The target is subunit E of the V-ATPase from *Clostridium*, part of the stalk that helps hold this rotary enzyme together. The sequence shown may be one domain of it.

Target sequence: MTSIEDKLKLFTKIVFSEIDEQFKKQEEKASSEINEILLKENAKLKNYKEKTIKDIEKKITAKQREKVSKVKMDTQRKLLNIKEEIITETIEEVKKGITEYSSTEEYGSYLLNEIKSLKSNEVLEVPESFILYLSEKDIEKYKEDIEEELKDISQSFNIKPSKVDIIGGFILEDEDKKFRIDNSLIHKIYELKEEVGTKVMDELNEEA

The binder is a small three-helix protein, and it starts out like this.

Starting binder: MRSFNRFLRRRLRRVRDEAERRNDRARNLFAIAEHIADRYLESDDPDGFLAAWLTIVFARKLLKAAS

Modelled complex:
Amino acid sequence: MTSIEDKLKLFTKIVFSEIDEQFKKQEEKASSEINEILLKENAKLKNYKEKTIKDIEKKITAKQREKVSKVKMDTQRKLLNIKEEIITETIEEVKKGITEYSSTEEYGSYLLNEIKSLKSNEVLEVPESFILYLSEKDIEKYKEDIEEELKDISQSFNIKPSKVDIIGGFILEDEDKKFRIDNSLIHKIYELKEEVGTKVMDELNEEA
Amino acid sequence: MRSFNRFLRRRLRRVRDEAERRNDRARNLFAIAEHIADRYLESDDPDGFLAAWLTIVFARKLLKAAS
């Protein structure tokens, strides 16, 4: 090659080699910056993913607790309804049995003894004038015997049929309605139902 | 008065026989009911027979609901 051609080739080779070196340095710097950005962005994504999963787990746990609480409340409500149903059935069965009992001679003795006890009740002062309410059945069967017992208590009394079904027993009321004794069997059943239910359930808990 | 307590004790015996045929849980419920009913019947409360009767019937229906 002539000296001019050789010099041009050498100069061109040096210049392009220097340009190529600078381009490689810029490419390496750009690649390093891109990798640093990717590492930062990947770390942000990892933290965001972990936070999102944790928040979802927290929500699922809270929803599960809510479901369990609702099932417990529904179960307790069902148990209370069953207890109320059993109490209602108990009252109805006892009412039937007492209605049958009220037709017996043993009941007649019980009724007369309860009326006799009005004489000996030191706490209760029976008014001089009163109305005794009985079932129509008991009036038909026991009126004369009851009148005989009441003569020792008062000279002024009336025996009337009760308009409310009392099954048996009596209701005593003065004419001014200031004094009332409810000794009806139906009243006694309803008064005792809560006590008996509570006592049985308390004993069951103590035996557990 | 004494004859009515005998009637209630007969009903108790029937519930006891049924409970013993079922299982240990039924026997325990009957034992509790028998104890409570006896306390009512031994009391001087003129309403004790009603409370005992309610106890017997309540226990029997609890037994039936538990089966």

The binder sits against two helical stretches of the target, one running roughly from I86 to Y110 and the other from L185 to L204. Its helix 3 does most of the work: L50, W53, L54, V57 and F58 lie against greasy target residues, while D47 pairs with the target's K188, and R60 and K61 pair with its E93. Helix 2 adds L29, I32, I36 and Y40 along the second stretch. Helix 1 adds F4, which rests on the target's Y101.

Every structure and every effect on binding described here comes from a prediction model, not from an experiment, so whether any of these proteins really binds is unknown. Each mutant is compared with the incumbent, the best design so far.

### Mutant 1: I36A, K61Q

There is reason to expect that I36A together with K61Q makes binding to the target much weaker, so the incumbent stays. On helix 2, I36 lies against the target's K199, V200 and E203. On helix 3, K61 contacts E89, T90 and E93 and forms a salt bridge with E93. The model places neither replacement reliably. Probably the loss of K61's positive charge beside acidic residues hurts, and alanine also offers less greasy surface than isoleucine, but the pair doesn't separate the two.

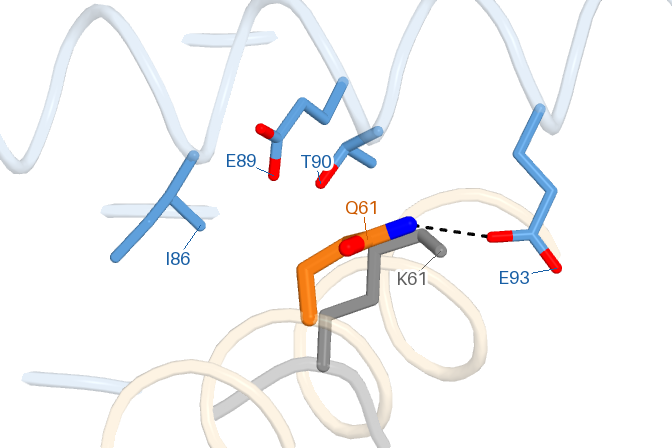
K61Q close up, with the old side chain in gray, the new one in orange and the target's I86, E89, T90 and E93 in blue. Dashes in these pictures mark polar contacts in a single prediction; the description keeps to bonds found in a majority of the models.

### Mutant 2: I36N, L50M, L62N

With I36N, L50M and L62N, this binder is predicted to grip the target far worse, and the incumbent stays. I36 is the same helix 2 contact as before. L50, on helix 3, sits against the target's I98, K188 and L192, and L62, near that helix's end, only grazes I86, V200 and M201. None of the new side chains gets a dependable position. A likely reason is that asparagine brings polarity to two greasy spots, though L50M can't be cleared of blame.

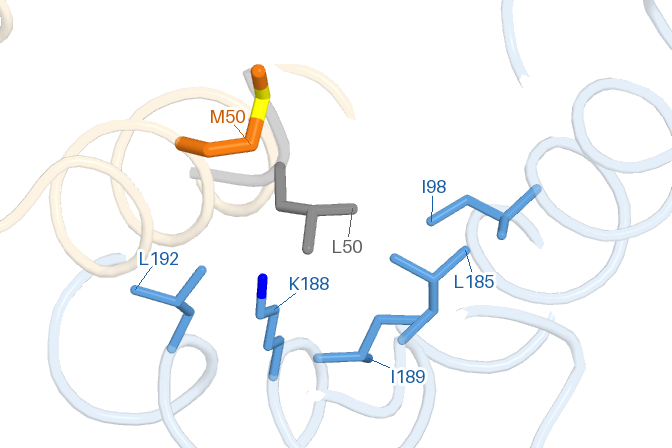
L50M laid onto the earlier design's pose, with the target's I98, L185, K188, I189 and L192.

### Mutant 3: F4Y, D47W, A51W

The combined F4Y, D47W and A51W substitution is predicted to reduce affinity for the target by a wide margin. The incumbent stays. F4 touches the target's Y101, D47 holds K188 through a salt bridge, and the small A51 lies against L192. In the mutant, all of these positions lose a trustworthy placement. D47W removes the negative charge that faces the lysine, which may explain much of the drop, but the mutations were made together.

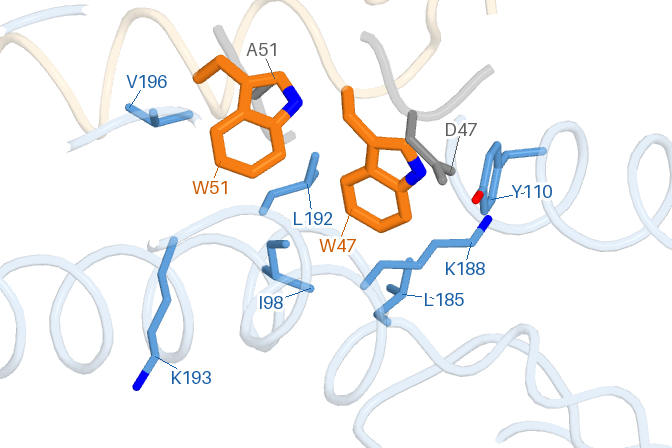
D47W and A51W laid onto the earlier design's pose, with the target's I98, Y110, L185, K188, L192, K193 and V196.

### Mutant 4: F4K, F49L

The F4K and F49L mutant should, by prediction, bind the target less avidly than the incumbent, which therefore stays. F4 rests on the target's Y101 from helix 1, and F49 rests on Y110 from the start of helix 3. Neither new side chain is placed with confidence. F49L gives up an aromatic ring beside a tyrosine, a plausible cost, but nothing here isolates it from F4K.

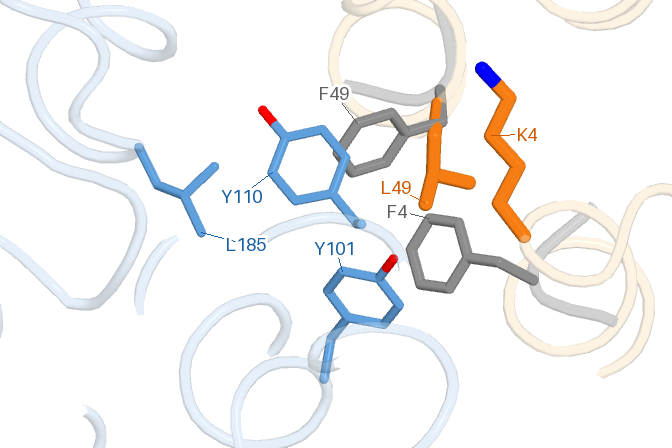
F49L and F4K, with the target's Y101, Y110 and L185.

### Mutant 5: I32R, P46I

So, the I32R and P46I variant versus the incumbent: the variant is predicted to bind tighter, and both mutations carry forward. On helix 2, I32 touches the target's E203, L204 and E207; R32 keeps L204 and E207. At the start of helix 3, P46 merely skims E114, whereas I46 settles against Y110, L185 and K188. A positive charge among glutamates and a new greasy contact both make sense, though their shares are unknown. Some neighboring contacts fade, including the one between F49 and Y110.

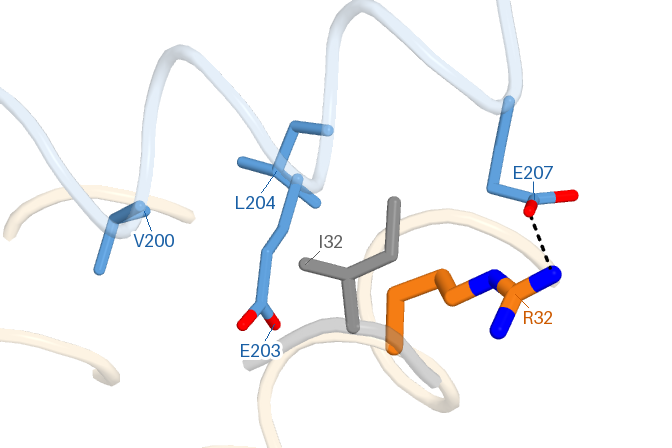
I32R, with the target's V200, E203, L204 and E207.

### Mutant 6: A33L, D44G

If A33L and D44G are made, the binder is predicted to bind the target worse, so neither is kept. Neither A33, on helix 2, nor D44, in the loop before helix 3, holds a lasting contact with the target. L33 only brushes V200, and G44 still touches nothing. Meanwhile I46 loses L185 and K188, and L50 loses I189. Those losses fit the result, but the contacts don't show which mutation causes them.

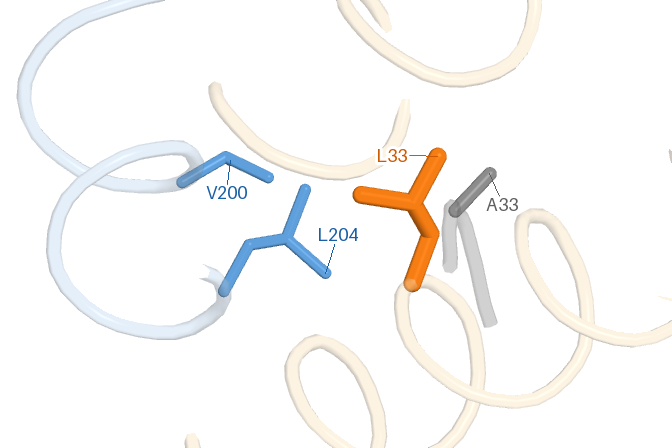
A33L, with the target's V200 and L204.

### Mutant 7: L29E, R32K, L54V

There is reason to expect that L29E, R32K and L54V together make binding to the target much weaker, and the incumbent stays. L29 meets the target's L204, R32 meets L204 and E207, and L54 reaches V94, L192 and V196 from helix 3. After the change, none has a position the model trusts. L29E probably matters, since it swaps a greasy side chain for a negative one near the target's own glutamates, but the other mutations may contribute.

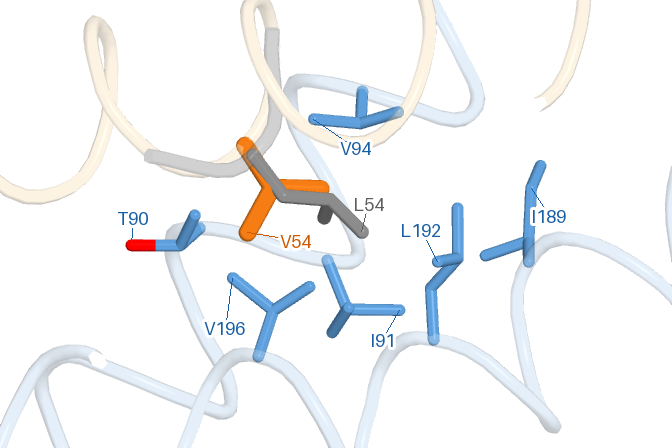
L54V, with the target's T90, I91, V94, I189, L192 and V196.

### Mutant 8: L41I, L50I

With L41I and L50I, this binder is predicted to grip the target about the same, so the incumbent stays. L41, on helix 2, makes no lasting contact with the target before or after. At position 50, isoleucine keeps everything leucine touches: the target's I98, K188, I189 and L192. The two side chains are equally greasy and alike in size, which fits a level result. Elsewhere, I36 picks up K199 while I46 lets go of L185.

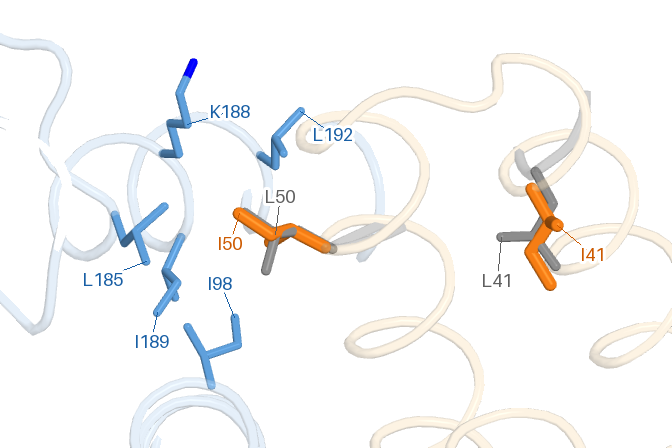
L50I and L41I, with the target's I98, L185, K188, I189 and L192.

### Mutant 9: F4R, N23S, L50I

The combined F4R, N23S and L50I substitution is predicted to enhance affinity for the target, and all of it carries forward. R4 still lies on the target's Y101, as F4 does. N23, in the loop between helices 1 and 2, touches nothing in either form. I50 keeps K188, I189 and L192 but drops I98, which F49 now reaches. L29 also gains E207, and I36 gains K199. These added contacts may help, but no single mutation can claim the gain.

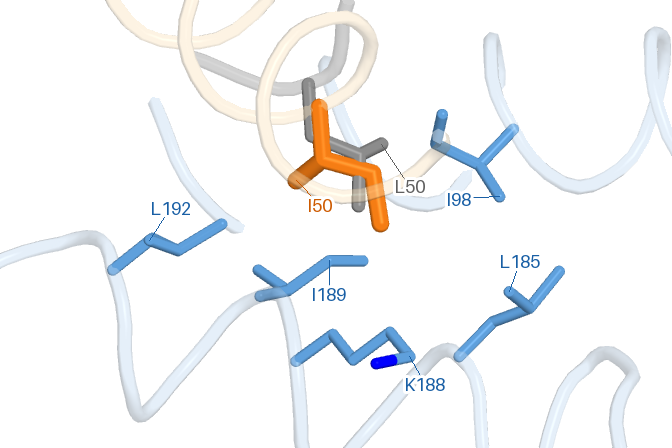
L50I, with the target's I98, L185, K188, I189 and L192.

### Mutant 10: R2S, F58A

The R2S and F58A mutant should, by prediction, bind the target less avidly than the incumbent, which stays. R2, near the start of the chain, has no settled contact to lose. F58, on helix 3, spreads over the target's I86, I87, T90, G197, V200 and M201, and A58 only grazes I86 and T90. Losing that large greasy ring is the likelier cause. New hydrogen bonds, from R32 to the backbone of L204 and from Y40 to E195, don't make up for it in the prediction.

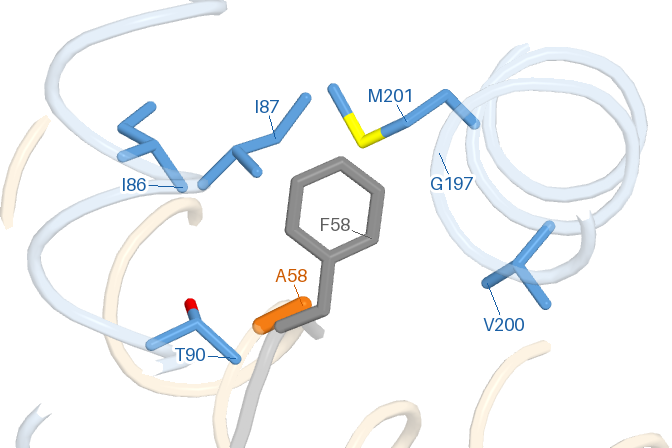
F58A, with the target's I86, I87, T90, G197, V200 and M201.

### Mutant 11: A33L, A52G

So, the A33L and A52G variant versus the incumbent: the variant is predicted to bind tighter, and both mutations carry forward. This time L33 lies against the target's V200 and E203, a firmer hold than it has in its earlier pairing with D44G. A52, on helix 3, faces away from any lasting target contact, and so does G52. R4 now also reaches E106, and Y40 bonds to E195. L33's added greasy surface is a reasonable explanation, but A52G's part is unknown, and F58 and L62 each lose a contact.

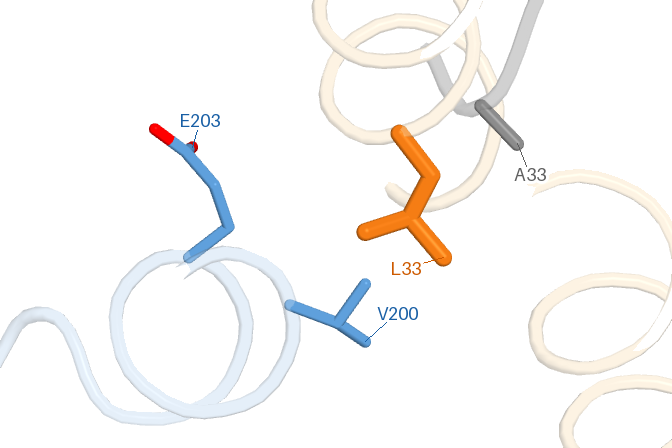
A33L, with the target's V200 and E203.

### Mutant 12: R4Q, I50M

If R4Q and I50M are made, the binder is predicted to bind the target much worse, and the incumbent stays. R4 hydrogen-bonds to the target's Y101 and lies against Y101 and E106, and its backbone bonds to E106 as well. Q4 keeps only a hydrogen bond to E106. M50 holds on to K188, I189 and L192 and adds I98 and L185, so lost contact at position 50 doesn't explain the fall. Losing arginine's positive charge beside E106 may.

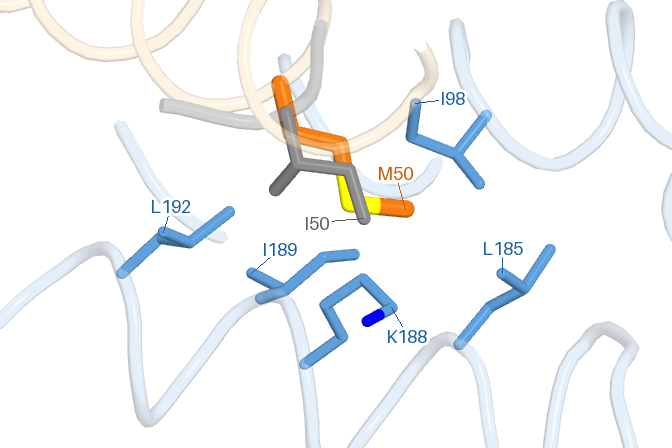
I50M, with the target's I98, L185, K188, I189 and L192.

### Mutant 13: F49M, T55K

There is reason to expect that F49M with T55K makes binding to the target much weaker, so the incumbent stays. F49 now rests on the target's I98 and Y101, and T55, further along helix 3, lightly touches V196 and V200. Neither M49 nor K55 finds a reliable place. T55K sets a charge near two valines, a poor match and a possible cause, while F49M again removes a ring beside a tyrosine.

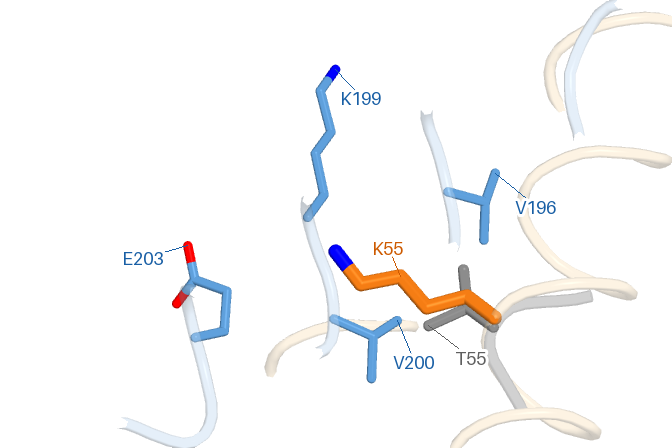
T55K, with the target's V196, K199, V200 and E203.

### Mutant 14: I46H, V57H, F58M

With I46H, V57H and F58M, this binder is predicted to grip the target far worse, and the incumbent stays. H46 keeps the target's Y101 and Y110, and bonds to Y101, but loses L185 and K188. H57 keeps T90 and E93, with a hydrogen bond to E93, but loses V94. M58 gives up I86 and I87 for T90, V196 and G197, keeping V200. Perhaps the polar histidines suit these largely greasy spots poorly; the new hydrogen bonds don't rescue the mutant.

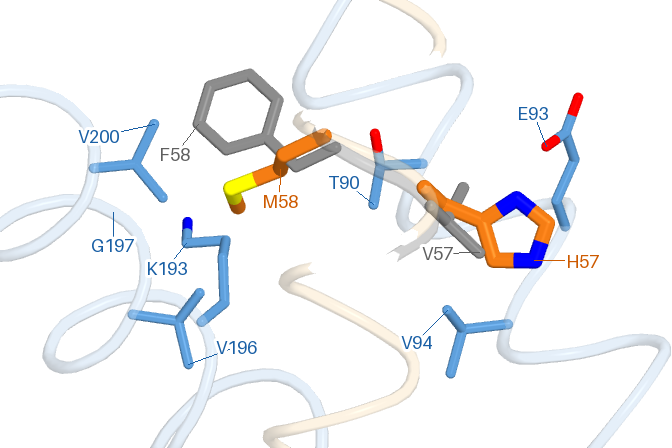
F58M and V57H, with the target's T90, E93, V94, K193, V196, G197 and V200.

### Mutant 15: R32Y, I46L, L54M

The combined R32Y, I46L and L54M substitution is predicted to reduce affinity for the target, so the incumbent stays. R32 forms salt bridges with the target's E203 and E206; Y32 still touches E203 but has no charge to offer, the likeliest cost. L46 keeps Y101, Y110 and K188 but loses L185. M54 keeps all of L54's contacts and adds I91 and I189, so contact alone gives no reason to fault it.

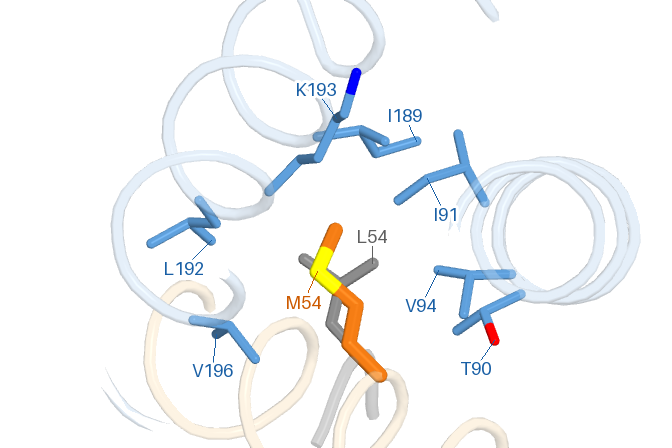
L54M, with the target's T90, I91, V94, I189, L192, K193 and V196.

### Mutant 16: S3P, W53F

The S3P and W53F mutant should, by prediction, bind the target more avidly than the incumbent, and both mutations are kept. At the start of helix 1, S3 hydrogen-bonds to the target's E106; P3 gives up that bond but stays against the same residue. F53 touches V94, G97 and I98 just as W53 does. Elsewhere, R2 gains a salt bridge with E106 and R11 one with E93, while R32 loses its salt bridge with E206. The new charge pairs may account for the gain, but the two mutations aren't separated.

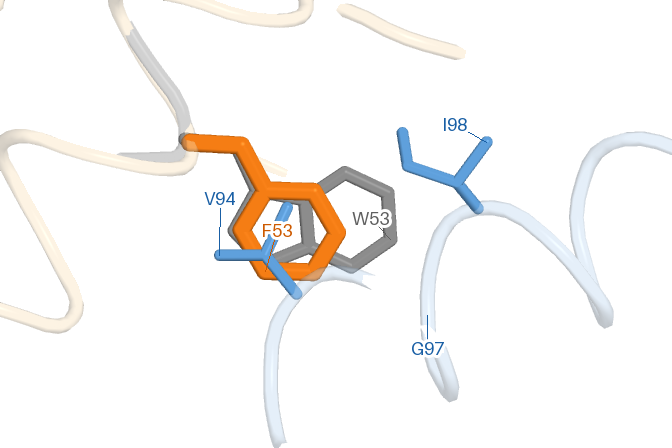
W53F, with the target's V94, G97 and I98.

### The best design and its lessons

This last mutant is the best design overall, predicted to bind far better than the start. It carries S3P, F4R, N23S, I32R, A33L, P46I, L50I, A52G and W53F.

Final binder: MRPRNRFLRRRLRRVRDEAERRSDRARNLFARLEHIADRYLESDDIDGFIAGFLTIVFARKLLKAAS

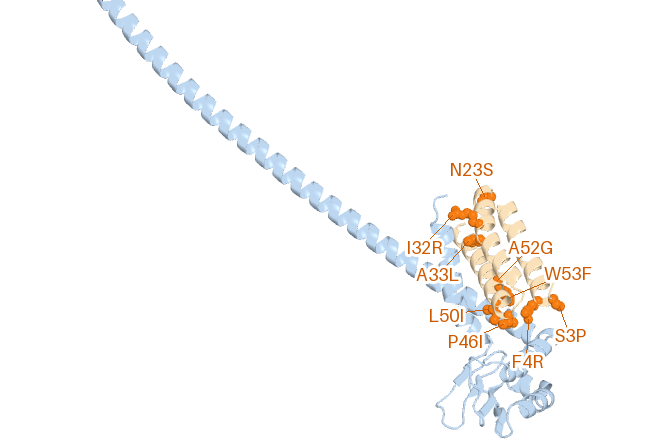
The whole final complex, with the target in pale blue, the binder in pale orange and the side chains that differ from the start as orange spheres.

The predictions favor a greasy helix 3 edged with charge. Positions 46, 50, 53, 54, 57 and 58 face the target's greasy residues. Isoleucine does well at 46 and 50, and phenylalanine at 53 and 58. Leucine at 54 and valine at 57 are best left alone, though their replacements were only tried in company. Position 49 seems to want its aromatic ring, since both mutants without it fare worse.

Around that core, charge should oppose charge. Arginine suits positions 4 and 32, near the target's E106 and its E203 and E206, and lysine suits 61, beside E93. Aspartate at 47 answers K188. On helix 2, keep 29 and 36 greasy; leucine at 33 helps in one pairing and not in another, so its value depends on its surroundings.

What the predictions warn against is a negative charge near the target's glutamates, polar side chains in the greasy core, and the loss of a charged partner. They also show that more contact doesn't always mean a better prediction: methionine at 50 and 54 touches more of the target, yet the mutants carrying it still fall behind.